Interviewer: The starting design is an antibody Fv against a NUDIX hydrolase from Bacteroidota. How does it sit?

Target: MFNIRVYGILINENRQVLVSDEKIRGGFYTKFPGGGLEFGEGTRDCLAREFMEEMELKVQVGEHIYTTDFFQMSAFNPSHQIISIYYFTHALEEIKAPLRTIPFDFDESQLRKYEETNEIETFRFINWHEFNEDAVTLPIDKIVASMVKSR

Starting design: VH: QVQLVQSGAEVKKPGSSVKVSCKASGGNVNAHRLSWVRQAPGQGLEYLGWIRPFNDVAKYNEKFKGRVTITADKSTSTAYMELSSLRSEDTAVYYCAREERFKADNTHVPAYWGQGTMVTVSS VL: DVVMTQSPLSLPVTLGQPASISCRSSQSLLDSFGESDLYWFQQRPGQSPRRLIYKVSNRYSGVPDRFSGSGSGTDFTLKISRVEAEDVGVYYCMQSLEFPPTFGQGTKLEIK

Backbone model:
Amino acid sequence: MFNIRVYGILINENRQVLVSDEKIRGGFYTKFPGGGLEFGEGTRDCLAREFMEEMELKVQVGEHIYTTDFFQMSAFNPSHQIISIYYFTHALEEIKAPLRTIPFDFDESQLRKYEETNEIETFRFINWHEFNEDAVTLPIDKIVASMVKSR
Amino acid sequence: QVQLVQSGAEVKKPGSSVKVSCKASGGNVNAHRLSWVRQAPGQGLEYLGWIRPFNDVAKYNEKFKGRVTITADKSTSTAYMELSSLRSEDTAVYYCAREERFKADNTHVPAYWGQGTMVTVSS
Amino acid sequence: DVVMTQSPLSLPVTLGQPASISCRSSQSLLDSFGESDLYWFQQRPGQSPRRLIYKVSNRYSGVPDRFSGSGSGTDFTLKISRVEAEDVGVYYCMQSLEFPPTFGQGTKLEIK
């Protein structure tokens, strides 16, 4: 089975990188914002939708960074293979979603949402000097973090 | 808090059309699917279709394709379901719902329901 | 379309006693992630449906722990350990694995 995921690398004017701290089925993951491709959308439309759904943020999807070209088993289902697609992404307005200063700093409303779906997320910026492959949890995201840092 | 408020009850003649509105408020409704489900008197629930206003994509239950049109106006956060060529069998309460997505597997489930709109088709 | 079959369709229960509702699908509801794509809704008299249980056995926030779901594949069960007066209504199972989502016929729970 194939699962197509699309993620955005958003770097603000202060050279801070946006990440998503997620609790999914009991596991803790620091990832780039994004999600799964759905019927009726292209990959760039998907990413714009994910930012609107998760952060209520209008974005412009910029340059393609990476698409996985090797086998990667899903972290959530070992019978699935993932294809991940990464773009640079630019905010078209001020970010109004709550931003945290420490990892996985969920508030009460976010924790109540976890009870409804076994999934929650919150967002924070990482300063450029602290951003590297160790700032993210999953192998594909680590590859992209290294690519972004090398530029 | 997500709220869905639907237009009022309608009485229609066979062969005519009805257009039911669903105004969504609270949260980021344009990025979520809005779906329509109906319930005939004393009967169960029947799914008509959905629209995602963000990119104006809609999908219809094939039973209703050709008679049902689902549209949305992003500027007013309002979705519409229009059913044409009405028959007495179309008498039902029509619900709109905002769906919740399970991000890990991309499944969607009706989560927040409008109050329902009774549509009565009688000669 | 996937056909969802509930039994019983009418379920009179004495207050404080358990209730059990069966749901069977015409095909396996196992999704590509190994979970069964089966949901339960409650519709109280005169109200819109509300979410009860997701993915077979997970209660939504605000759903009392006397509600439990079980099953896999094609056979599923909703149980109420001790029926209360507020539990009166119609219960629907639903699948969302294949479009269109389809509902069972409903089970009307009544206090006798």

Designer: Every structure and every verdict on binding here comes from computation, not measurement. H: and L: mark the binder's heavy and light chains, target residues have no prefix, and numbering is sequential along each chain.

CDR-H3 reaches into an acidic patch that includes Glu38, Glu50, Glu53 and Glu54. The other heavy loops lie along the helix bearing Arg49 and Met52, while the light chain meets Arg25, Asn77 and the region around Glu116.

Interviewer: H:Phe102 in CDR-H3 rests on Thr117. Is H:Phe102→Gln likely to make the binder stickier?

Designer: No, likely unchanged, so the start remains the working design. Glutamine hydrogen-bonds to the Thr117 backbone, perhaps compensating for the lost ring.

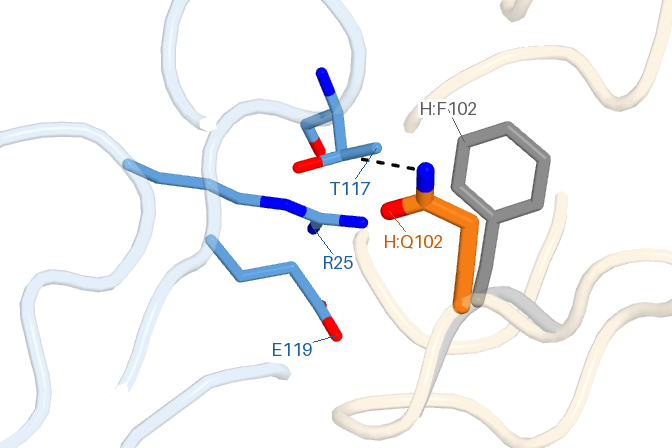
H:Phe102→Gln, with the old side chain gray, the new one orange, and target residues Arg25, Thr117 and Glu119 blue. These views use one predicted model apiece and draw its polar contacts as dashes; the text counts only contacts that most of the models share.

Interviewer: H:Asp105 in CDR-H3 grazes Arg25, and L:Arg59 in CDR-L2 grazes Glu115. Are H:Asp105→Tyr and L:Arg59→Glu expected to increase affinity?

Designer: No change is expected, and neither is kept. Tyrosine lies against Arg25 and hydrogen-bonds to it, while the glutamate stays peripheral. Packing lost elsewhere may cancel any gain.

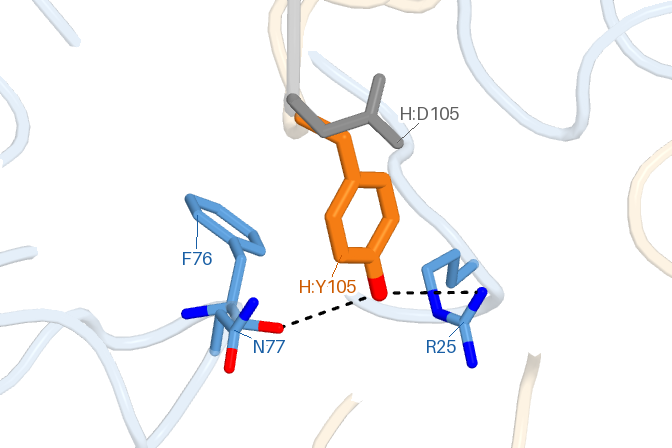
H:Asp105→Tyr with Arg25, Phe76 and Asn77.

Interviewer: H:Ala31 in CDR-H1 touches Met52 and Glu53, and L:Phe33 in CDR-L1 touches Asn77 and His80. What would you anticipate from H:Ala31→Val with L:Phe33→Met?

Designer: A predicted improvement, making this the working design. Valine keeps alanine's partners and may fill the space better. Methionine settles against Arg25 and Phe76, and nearby L:Asp31 gains bonds to Arg25 and Asn77. Either replacement could be responsible.

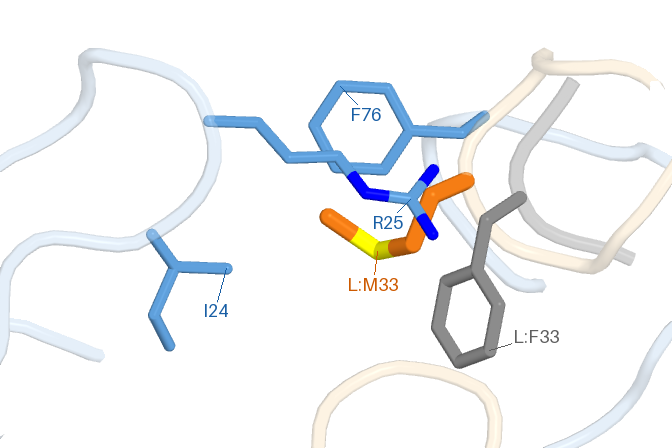
L:Phe33→Met with Ile24, Arg25 and Phe76, the old binder overlaid on the new pose.

Interviewer: H:Phe54 in CDR-H2 covers Arg49 and Met52, and L:Tyr60 in CDR-L2 leans on Glu116. Might H:Phe54→Lys with L:Tyr60→Phe make a weaker binder?

Designer: Yes, weaker in the prediction, so both are dropped. Lysine finds no stable partner, and the new phenylalanine only skims Glu116. Losing the ring over the helix is a plausible cause, though the pair doesn't isolate it.

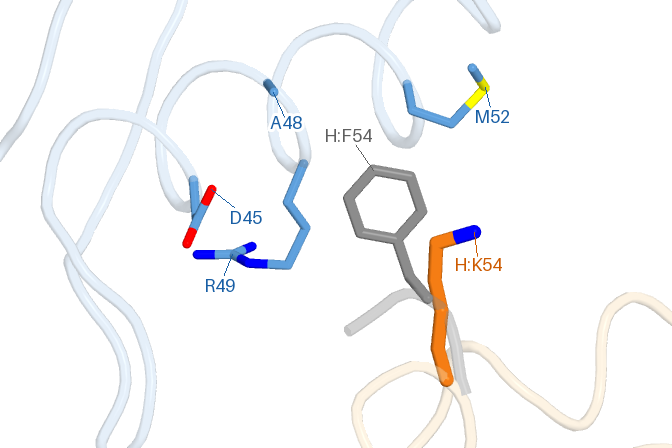
H:Phe54→Lys with Asp45, Ala48, Arg49 and Met52.

Interviewer: H:Ala104 in CDR-H3 hydrogen-bonds to Glu119 through its backbone. Is binding preserved, improved or reduced following H:Ala104→Gln?

Designer: Preserved, as modelled, and alanine stays. Glutamine adds packing against Ile24 and Glu119 and a backbone bond to Arg5, but salt bridges to Arg25 disappear elsewhere, possibly evening things out.

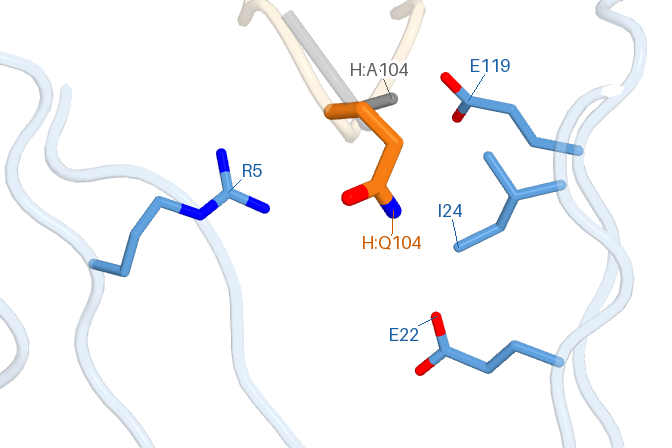
H:Ala104→Gln with Arg5, Glu22, Ile24 and Glu119.

Interviewer: H:Arg101 in CDR-H3 forms salt bridges with Glu38, Glu50 and Glu53, close to Arg49, while H:Phe102 rests on Thr117. Are H:Arg101→Glu and H:Phe102→Met likely to make the binder stickier?

Designer: No, likely less sticky, and the variant is set aside. The new glutamate faces those same acids, which probably repel it. Methionine also gives up Thr117 and just brushes Glu119.

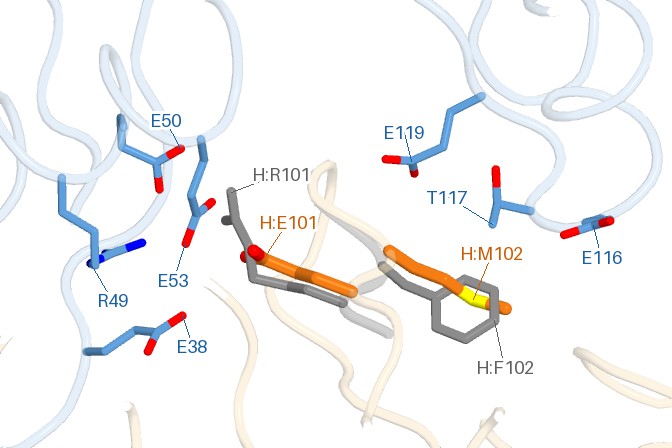
H:Arg101→Glu and H:Phe102→Met with Glu38, Glu50, Glu53, Thr117 and Glu119.

Interviewer: Taking that salt-bridging arginine alone, is H:Arg101→His expected to increase affinity?

Designer: Yes, an increase is expected, and histidine joins the working design. The salt bridges give way to a hydrogen bond with Glu53. A compact, mostly neutral ring may avoid repulsion from Arg49 and the cost of stripping water from a charge.

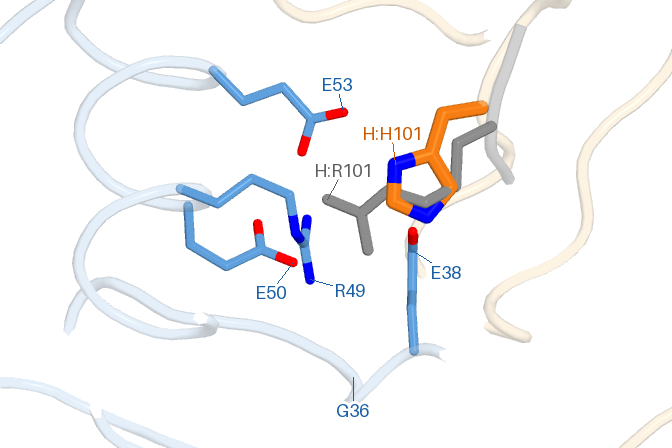
H:Arg101→His with Glu38, Arg49, Glu50 and Glu53.

Interviewer: H:Phe102 still touches Thr117, and L:Asp31 in CDR-L1 has a salt bridge to Arg25 and a backbone bond to Asn77. What would you anticipate from H:Phe102→Ser with L:Asp31→Gln?

Designer: A decline in predicted binding, so neither is carried forward. Serine hydrogen-bonds to Glu119, and glutamine hardly reaches the loop around Asn77. The lost packing, the lost light-chain bonds or both could explain it.

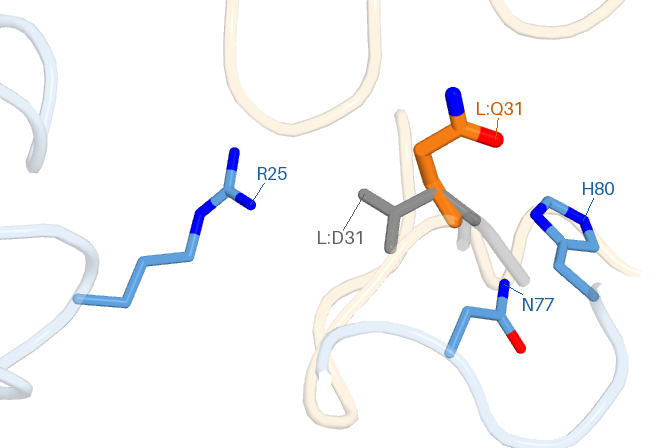
L:Asp31→Gln with Arg25, Asn77 and His80.

Interviewer: H:Val31 sits against Met52 and Glu53, and H:His101 bonds to Glu53. I wonder whether H:Val31→Ala with H:His101→Lys weakens the binder.

Designer: Yes, it is predicted to be weaker, and the working design stands. Alanine keeps the same neighbors, while lysine restores arginine's salt bridges along with its closeness to Arg49. That fits a penalty for positive charge here, although shrinking the valine may contribute.

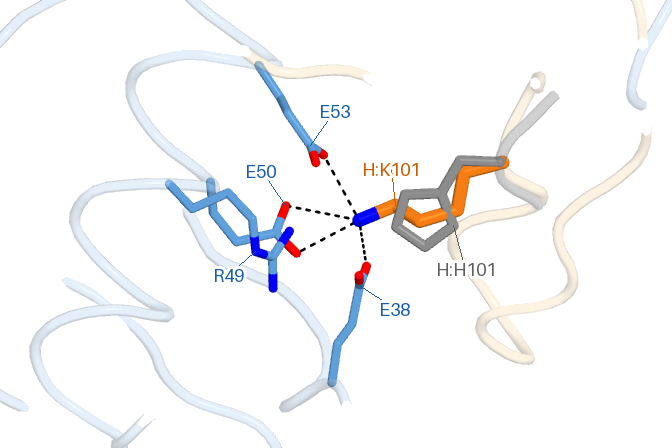
H:His101→Lys with Glu38, Arg49, Glu50 and Glu53.

Interviewer: In CDR-H3, H:Glu100 now touches Thr117 near Glu116, and H:Asp105 pairs with Arg25 near Glu119. L:Tyr60 only grazes Glu116. Is binding preserved, improved or reduced following H:Glu100→Leu, H:Asp105→Ser and L:Tyr60→Asn?

Designer: Improved, by the prediction, and all three enter the working design. Leucine keeps the Thr117 contact, serine skims Glu119, and asparagine has no lasting partner. Removing acids from beside target acids may outweigh the lost salt bridges to Arg25, but no single replacement can take the credit.

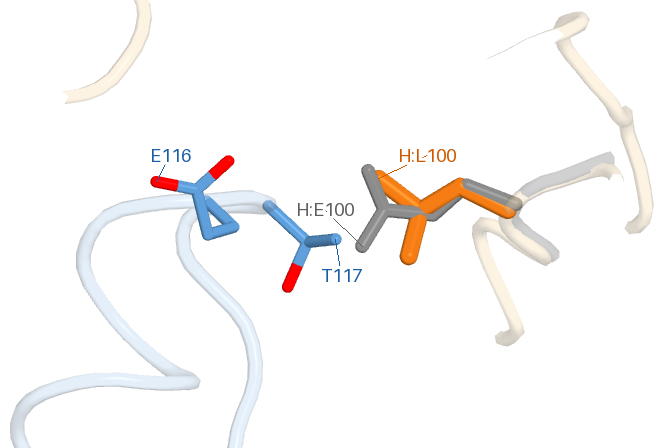
H:Glu100→Leu with Glu116 and Thr117.

Interviewer: H:Phe54 covers Arg49 and Met52, H:His108 in CDR-H3 hydrogen-bonds to Glu38, and L:Gly34 in CDR-L1 brushes Phe76 and Asn77. Are H:Phe54→Lys, H:His108→Asn and L:Gly34→Met likely to make the binder stickier?

Designer: No, likely far less sticky, so none is kept. Methionine rests on Asn77, but both heavy-chain positions lose their hold. Giving up the helix packing and the Glu38 bond together may account for the large drop.

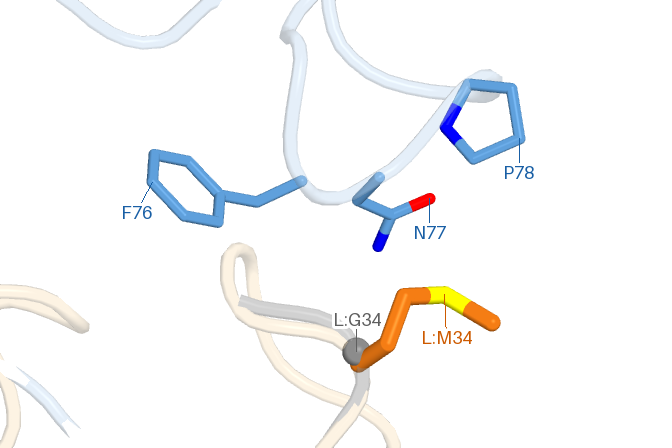
L:Gly34→Met with Phe76, Asn77 and Pro78.

Interviewer: H:Arg52 in CDR-H2 forms a salt bridge with Glu38 and lies against Arg49 despite their like charges. Is H:Arg52→Lys expected to increase affinity?

Designer: No, a decrease is expected, and arginine stays. Lysine retains those contacts and adds a salt bridge to Glu53, though H:His101 loses its packing there. The contacts don't clearly explain the decline.

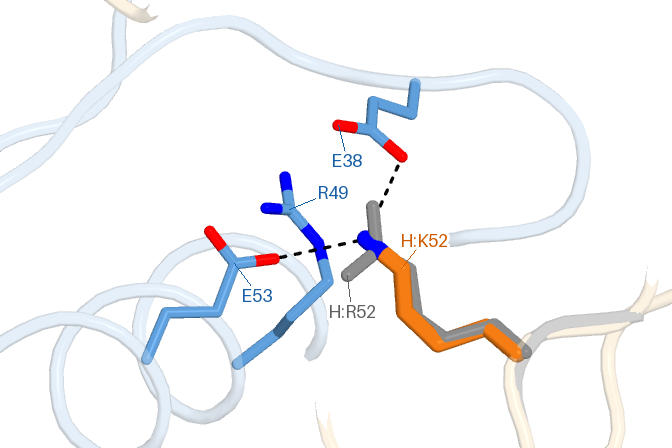
H:Arg52→Lys with Glu38, Arg49 and Glu53.

Interviewer: Besides that arginine, take H:Ala104, whose backbone bonds to Arg5 and Glu119, and H:Ser105, which skims Glu119. What would you anticipate from H:Arg52→Trp, H:Ala104→Asn and H:Ser105→Arg?

Designer: A predicted decline, leaving the working design as it is. Tryptophan touches Glu38 and Arg49 without a salt bridge, and asparagine packs against Ile24 and Glu119 but loses the Arg5 bond. The new arginine pairs with Glu119 yet crowds Arg25. Lost bonds and repulsion may both matter.

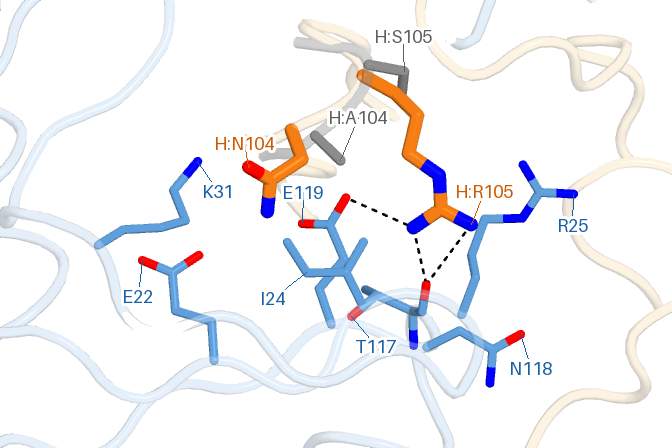
H:Ala104→Asn and H:Ser105→Arg with Ile24, Arg25, Thr117 and Glu119.

Interviewer: L:Met33 leans on Phe76 and bonds to Arg25 through its backbone. Could you tell me whether L:Met33→Gly makes a weaker binder?

Designer: Not weaker, just equivalent in the prediction, so methionine remains. Glycine keeps the backbone bond, and L:Leu30 picks up contact with Asn77. The side chain seems dispensable in this setting.

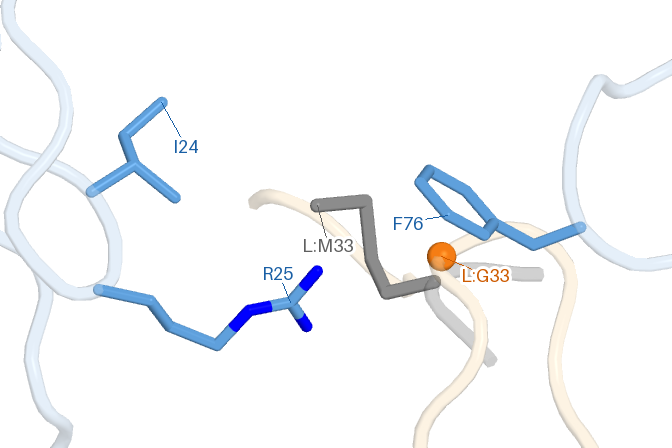
L:Met33→Gly with Ile24, Arg25 and Phe76.

Interviewer: H:Asn55 in CDR-H2 scarcely reaches Glu41 and Arg49, and L:Asn60 has no regular partner. Is binding preserved, improved or reduced following H:Asn55→Leu with L:Asn60→Tyr?

Designer: Preserved, as computed, and neither is adopted. Leucine lies against Glu41, Asp45 and Arg49, while tyrosine grazes Glu116. A greasy side chain may gain little among charged residues, and H:Val57 loses contact with Phe39.

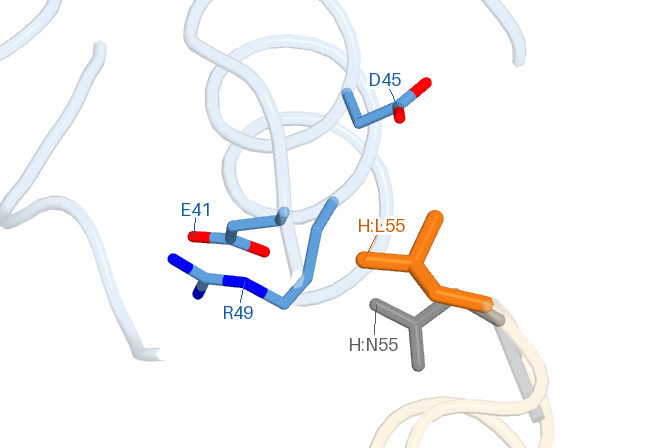
H:Asn55→Leu with Glu41, Asp45 and Arg49.

Interviewer: Which design comes out best overall?

Designer: The one carrying H:Ala31→Val, H:Glu100→Leu, H:Arg101→His, H:Asp105→Ser, L:Phe33→Met and L:Tyr60→Asn. It is predicted to bind far better than the start, with a confidently modelled interface.

Final design: VH: QVQLVQSGAEVKKPGSSVKVSCKASGGNVNVHRLSWVRQAPGQGLEYLGWIRPFNDVAKYNEKFKGRVTITADKSTSTAYMELSSLRSEDTAVYYCARELHFKASNTHVPAYWGQGTMVTVSS VL: DVVMTQSPLSLPVTLGQPASISCRSSQSLLDSMGESDLYWFQQRPGQSPRRLIYKVSNRNSGVPDRFSGSGSGTDFTLKISRVEAEDVGVYYCMQSLEFPPTFGQGTKLEIK

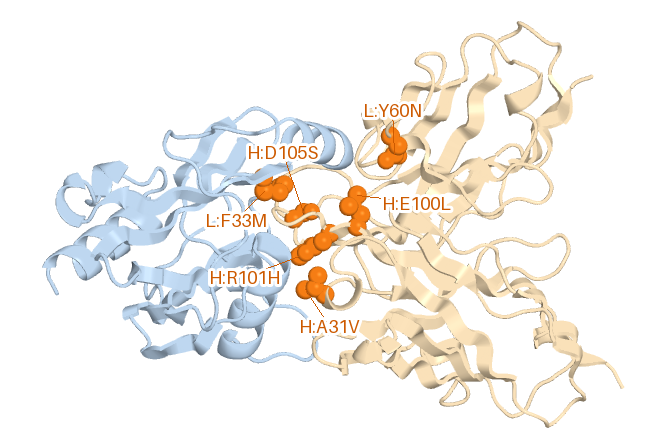
The final complex, with the target pale blue, the binder pale orange, and side chains that differ from the start as orange spheres.

Interviewer: What does this target want from a binder?

Designer: Along the Arg49 and Met52 helix, the predictions favor nonpolar cover from H:Phe54 and H:Val31, though neither is assessed alone. Glu38 is held by H:Arg33, H:Arg52 and H:His108, with arginine preferred over lysine at H:52. At H:101 they favor histidine over arginine, and variants with lysine or glutamate there fall behind, so an acidic patch does not automatically call for more positive charge.

Further along CDR-H3, H:Lys103 pairs with Glu54, and its backbone and that of H:Ala104 bond to Arg5 and Glu119. Near Glu116 and Glu119, the favored design has uncharged residues at H:100 and H:105, and either phenylalanine or glutamine at H:102 can engage Thr117. CDR-L1 contributes backbone bonds and a salt bridge from L:Glu35 to Arg25, with little apparent need for bulk at L:33.

The predictions argue against placing acids beside the target's glutamates, putting lysine in place of the ring at H:54, and assuming that extra contacts alone mean tighter binding.